Biochemist: The target is a DUF35 domain-containing protein from Bdellovibrionota: MNKEIYERLENLAFKETIPFCYSCYKYAPTGRCKTCFSDDLMRHLEGVGVEFGTGWVIKALLEECLEQPDFEEIFEQSIDDCYGEEVRVGWLTLNPAQIIKNEDPISWEMAKSEYIDSLVEDGEIFEFSGNYYWVNEIEALLVESEAS

The starting minibinder is: SEERKREIQHERILRQFDFVYGHVLHILVNLLRNPNDPEKRRELAEDYEEAQQEYADFEREYAGSEIELSDEEEAYFEQGREAMEVVEEVLAEN

Structure prediction before any mutation:
């Protein structure tokens, strides 16, 4: 996980939410409930709800603002780049990526998974709560939000 | 994708309802715990007006959606409406 991106997303989650005292059902914008004096507070995200922590806020914000990559399409493109889009076999014009996928679907899925893992490891995509996003799109979101 | 967007909207509608229902239940519990406190009763009645507005906002968003509720979700929403009726009855008693 990209620690710097995560820290910036966590800061955004704090910025976009208000501390909330579930026991008193009141907002606690100072970080402490004025009624029961608790500092063990939920966060309220407008239009979504309340929950403890920031992970669910990050998930909600990313889902609202960004689209996930189409990994099948991206992986197919990477294979097209490697082998070309067309090969002739006799009178047939075939797509190598589709041949590989159809003839060895187990290895296809393994290779796609390894490709996705490499994008994460190289810092091109960010994985969070089972979802994936382009890092450059997250950075654009963060720059815009931080400038506000 | 459209399927994922509908799933996200479905989850958010449920979360919005959860928030309103939690608010209503909080009001009900405190009404029952403070039956002879007129100032507390007044505060809770004002709080209930706020909860009613939250419910109206939820209803507007839900009505504008294409979400189909499961039987369990429908029963859950009905429990929230019933809780609101109970709060209204308790507030009307005095």
């Amino acid at each position: 996980m990209n620690k710097e991106i995560y820290e910036r997303l966590e800061n955004l989650a704090f910025k976009e939410t208000i501390p909330f005292c579930y026991s008193c059902y009141k907002y606690a914008p100072t970080g402490r409930c004025k009624t029961c004096f608790s500092d063990d507070l939920m966060r309220h995200l407008e239009g979504v709800g309340v929950e403890f922590g920031t992970g669910w806020v990050i998930k909600a914000l990313l889902e609202e603002c960004l689209e996930q990559p189409d990994f099948e399409e991206i992986f197919e493109q990477s294979i097209d780049d490697c082998y070309g889009e067309e090969v002739r076999v006799g009178w047939l014009t075939l797509n190598p990526a589709q041949i590989i996928k159809n003839e060895d679907p187990i290895s296809w899925e393994m290779a796609k998974s390894e490709y996705i893992d490499s994008l994460v490891e190289d810092g091109e995509i960010f994985e969070f709560s089972g979802n994936y996003y382009w890092v450059n799109e997250i950075e654009a979101l963060l720059v815009e939000s931080e400038a506000s | 994708s459209e399927e994922r967007k509908r799933e996200i909207q479905h989850e958010r509608i449920l979360r919005q309802f959860d928030f309103v229902y939690g608010h209503v239940l909080h009001i009900l519990v405190n009404l029952l715990r403070n039956p002879n406190d007129p100032e507390k009763r007044r505060e809770l009645a004002e709080d209930y007006e706020e909860a009613q507005q939250e419910y109206a906002d939820f209803e507007r968003e839900y009505a504008g959606s294409e979400i189909e509720l499961s039987d369990e979700e429908e029963a859950y929403f009905e429990q929230g409406r019933e809780a609101m009726e109970v709060v209204e009855e308790v507030l009307a008693e005095n």

Structural biologist: All structures and binding effects here are predictions, so experiments might tell a different story.

Biochemist: What does R12→H/A75→E do to the binder?

Structural biologist: R12, on helix 1, forms a salt bridge with target E64, while A75, on helix 3, has no consistent contact. This design is predicted to bind much more weakly. It cannot be placed reliably on the target, and the two effects cannot yet be separated.

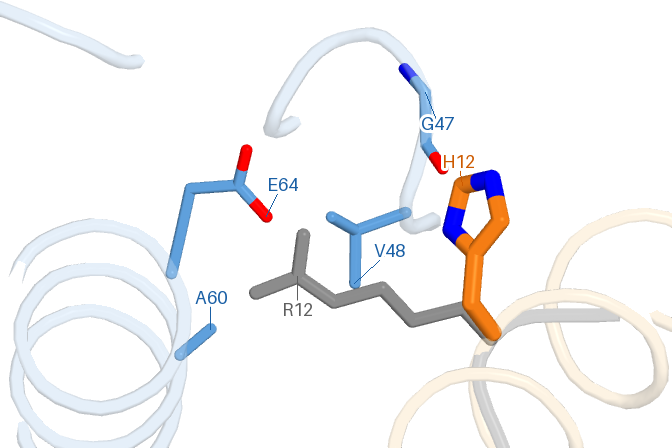
R12→H overlaid on the parent's pose, with the old side chain gray, the new one orange, and target G47, V48, A60 and E64 blue. In every panel, a dashed line is a polar contact in that particular model; the text follows the consensus of the predictions, so the two can differ.

Biochemist: What about E11→R/R60→E?

Structural biologist: E11, on helix 1, lies near another negative charge, target E63; R60, on helix 2, has no lasting contact. The predicted loss is large. R11 turns that apparent repulsion into a salt bridge and E60 stays unengaged, so the contacts don't explain it.

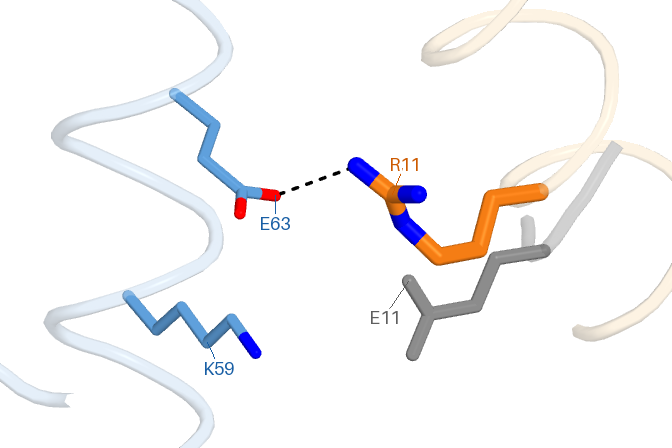
E11→R beside target K59 and E63.

Biochemist: And R12→H alone?

Structural biologist: Again the arginine paired with target E64 is replaced, and the design comes out far behind in the prediction. Its placement is uncertain. Histidine is shorter and mostly neutral, so it probably cannot maintain that pairing. This change suffices for a loss without A75→E.

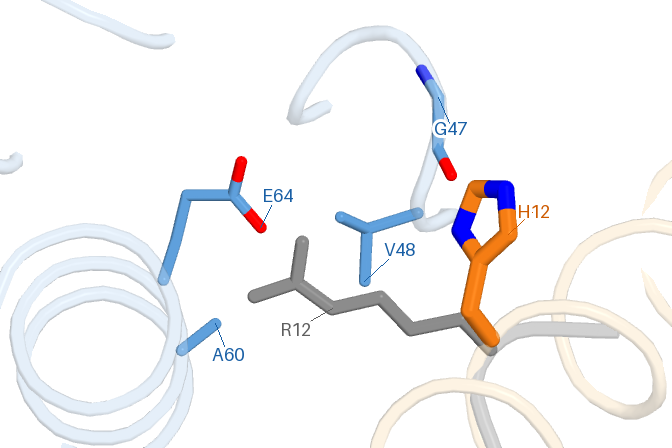
R12→H on the parent's pose, with target G47, V48, A60 and E64.

Biochemist: How does Q16→D fare?

Structural biologist: Q16, on helix 1, rests against target G47 and hydrogen-bonds to its backbone. Predicted binding is much weaker. D16 keeps the bond but sits near target E46, and repulsion may explain why the binder shifts. Binder K5, I8 and E11 lose their contacts, while R4 reaches target E63 and E67, and R12 meets target G47.

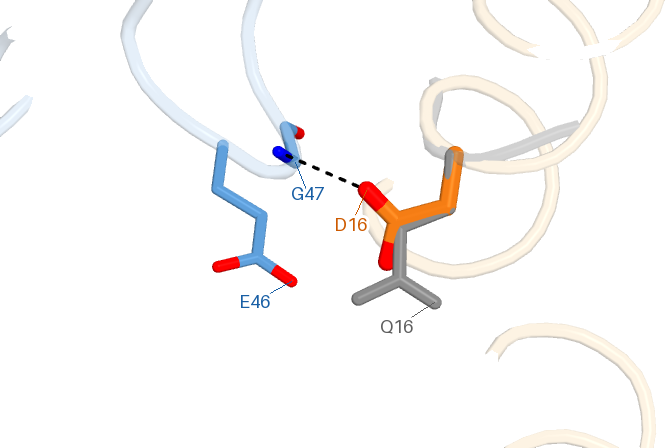
Q16→D near target E46 and G47, with the parent overlaid on the new pose.

Biochemist: What happens with H26→N?

Structural biologist: H26, further along helix 1, lies against target C24 and Y25 and hydrogen-bonds to the C24 backbone. There is a large predicted loss. N26 still touches target Y25 but bonds to the backbone of target S23 instead, and binder K5 loses its salt bridge. The smaller amide may seat the helix less well than the ring.

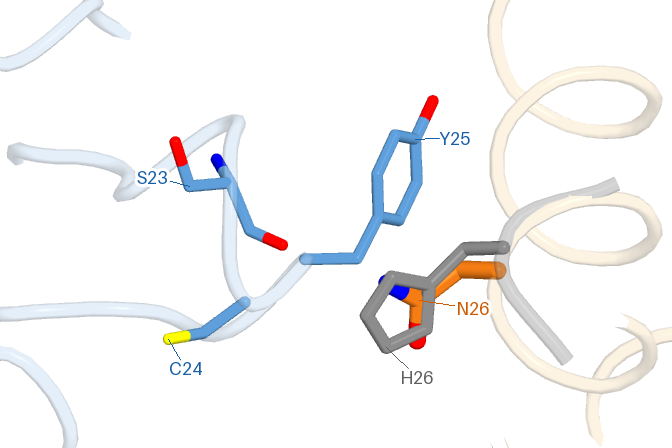
H26→N with target S23, C24 and Y25.

Biochemist: And K5→G?

Structural biologist: K5, early in helix 1, makes a salt bridge with target E67. The design falls far behind in the prediction. Glycine holds no stable contact, and its flexibility may also loosen the helix.

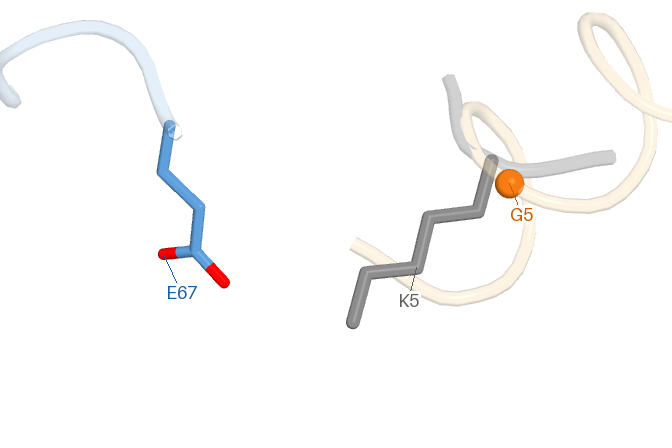
K5→G beside target E67.

Biochemist: What does I8→R do?

Structural biologist: I8, on helix 1, leans against target E63. This design is predicted to bind far more weakly, and no dependable arrangement emerges. Despite the nearby negative charge, a long, charged side chain may fit this spot poorly.

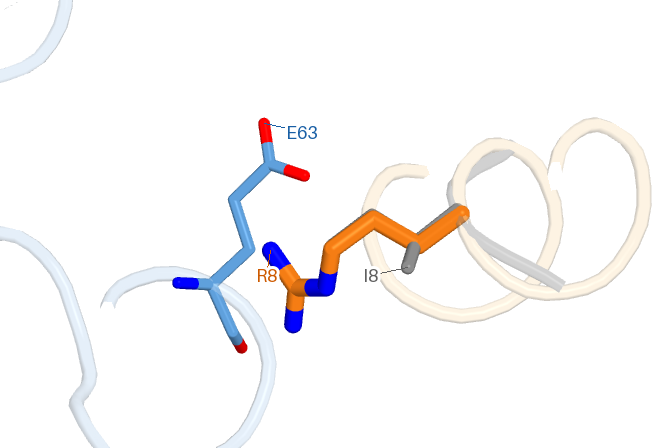
I8→R on the parent's pose, beside target E63.

Biochemist: How about R12→V/G22→E?

Structural biologist: R12 pairs with target E64, and G22, also on helix 1, just grazes target Y22 and Y25. The result is a large predicted loss, with the binding position unresolved. Valine cannot form the salt bridge, and glutamate might crowd the tyrosines; either could be responsible.

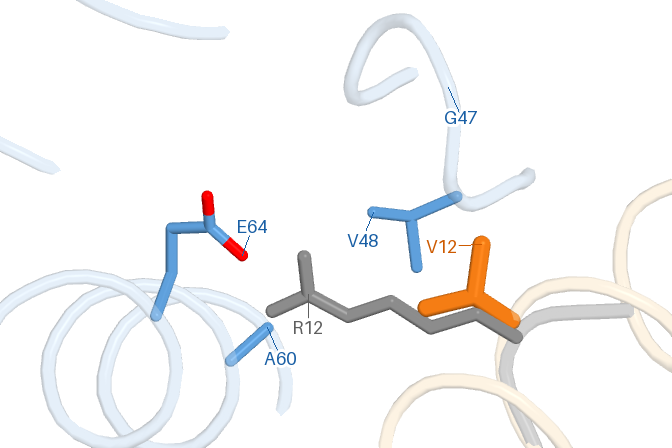
R12→V on the parent's pose, with target G47, V48, A60 and E64.

Biochemist: And Q16→F/H26→Y?

Structural biologist: Q16 hydrogen-bonds to the target backbone at G47, and H26 does so at C24 while touching target Y25. The pair comes out far behind in the prediction, without a trustworthy placement. Bulkier rings may disrupt those bonds, though neither change is isolated.

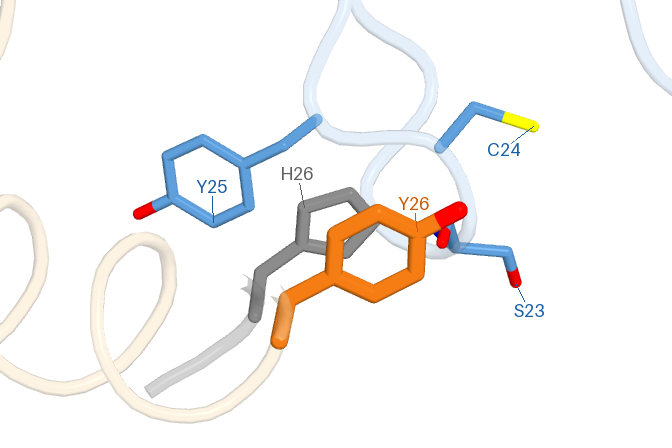
H26→Y on the parent's pose, with target S23, C24 and Y25.

Biochemist: What about I8→V?

Structural biologist: This trims one carbon from the side chain touching target E63. The design is predicted to bind more tightly and becomes the parent. V8 keeps the same contact, so the reason isn't evident, although the contrast with arginine suggests that a compact, nonpolar group fits better.

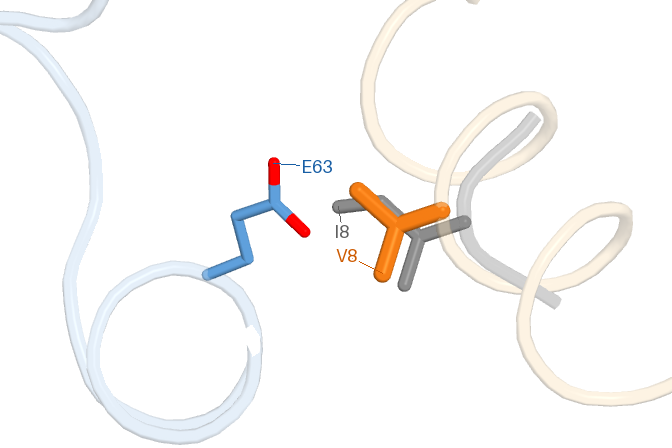
I8→V beside target E63.

Biochemist: What does E11→R/R12→H do on that parent?

Structural biologist: E11 remains near target E63. R12 here touches target V48, hydrogen-bonds to the G47 backbone and pairs with E64. Predicted binding weakens sharply. R11 bridges to target E63 but approaches the positive target K59. H12 retains only the V48 contact, and binder Q16 loses its bond to G47. Both repulsion and lost polar contacts could contribute.

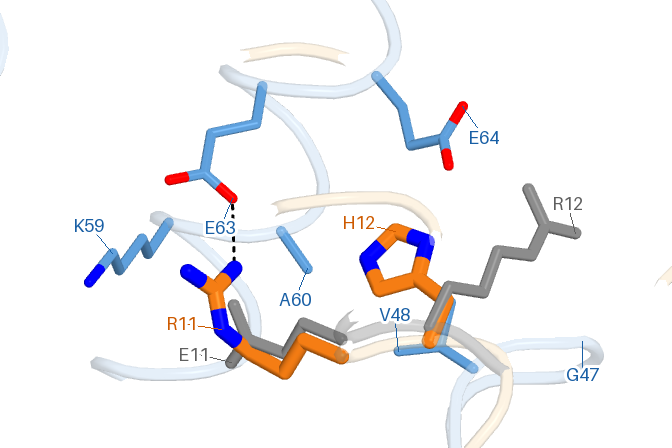
E11→R/R12→H with target G47, V48, K59, A60, E63 and E64.

Biochemist: And R12→H/E61→R?

Structural biologist: R12 has those same contacts with target G47, V48 and E64, while E61, on helix 2, has no regular partner on the target. This is a predicted gain, and both changes join V8 in the parent. H12 nestles against target V48 and A60, and R61 lies against target G47, bonding to its backbone. Binder R15 gains a hydrogen bond to the target V50 backbone, while R4 and Q16 lose theirs to target N131 and G47.

Since R12→H alone was a predicted loss on the starting design, R61 may compensate by reaching the backbone that R12 held. E61→R never appears alone, however, so the credit belongs to the pair.

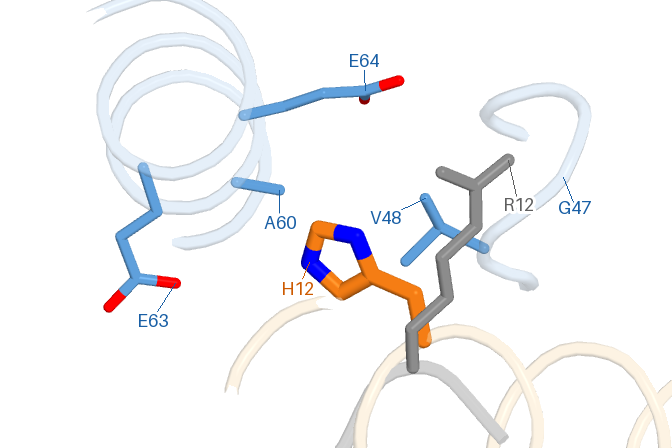
R12→H with target G47, V48, A60, E63 and E64.

Biochemist: How does H12→S/R61→V fare?

Structural biologist: H12 contacts target V48 and A60, and R61 holds target G47. The design is predicted to bind much more weakly and has no well-defined placement. Both replacements are probably too short to preserve those contacts, and valine's side chain cannot hydrogen-bond.

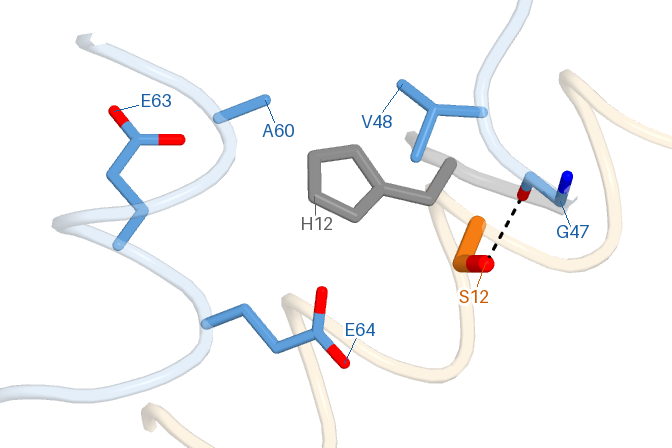
H12→S with target G47, V48, A60, E63 and E64.

Biochemist: What about S1→G/F19→H?

Structural biologist: S1, in the terminal loop, only brushes target E67. F19, on helix 1, sits among target F20, Y25, H44, G49 and V50, with its backbone bonded to Y25. The prediction puts this design far behind, and its pose is unreliable. A polar ring in that largely nonpolar patch seems the likelier cause, but the changes aren't separated.

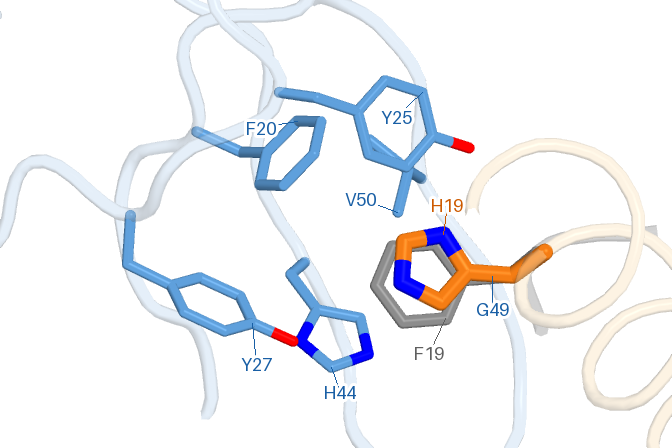
F19→H among target F20, Y25, Y27, H44, G49 and V50.

Biochemist: And R15→F?

Structural biologist: R15, on helix 1, lies along target V48 and W56, bonds to the V50 backbone and forms a salt bridge with E51. The change brings a large predicted loss. F15 touches target V48 and G49 but makes neither polar link. Binder V8 and E11 also lose contact with target E63, and H12 with target A60. Arginine's long stem and charged tip probably anchor this stretch together.

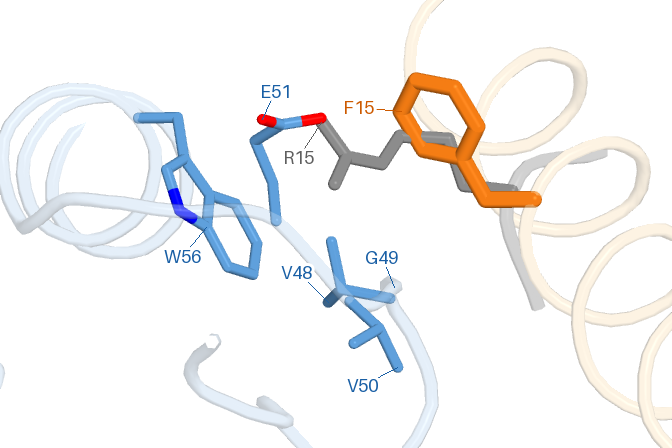
R15→F with target V48, G49, V50, E51 and W56.

Biochemist: Which design is best overall?

Structural biologist: The one carrying I8→V/R12→H/E61→R, which is predicted to bind much more tightly than the start and has a confidently modelled interface: SEERKREVQHEHILRQFDFVYGHVLHILVNLLRNPNDPEKRRELAEDYEEAQQEYADFERRYAGSEIELSDEEEAYFEQGREAMEVVEEVLAEN

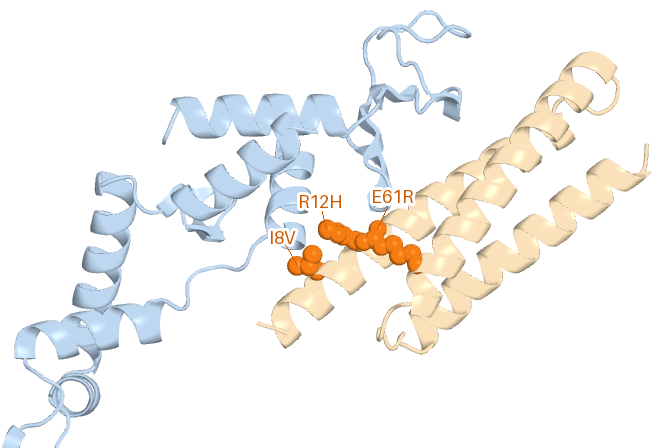
The final complex, with the target pale blue, the binder pale orange and the changed side chains as orange spheres.

Biochemist: So what does this target want from a binder?

Structural biologist: The predictions favor a helix presenting phenylalanine at 19 to the patch around target F20, Y25 and V50, arginine at 15 to target E51 and W56, and histidines at 23 and 26 to target Y25, though 23 is never varied. They also favor glutamine at 16 beside target G47, lysine at 5 near target E67, and compact valine at 8 against target E63. At 12, they support arginine reaching target E64 or, better, histidine against target V48 and A60 together with arginine at 61 reaching target G47.

They argue against aspartate at 16, glycine at 5, asparagine at 26, phenylalanine at 15 and histidine at 12 on its own. Nor is matching charges enough: every design with arginine at 8 or 11, near target E63, comes out far behind in the prediction.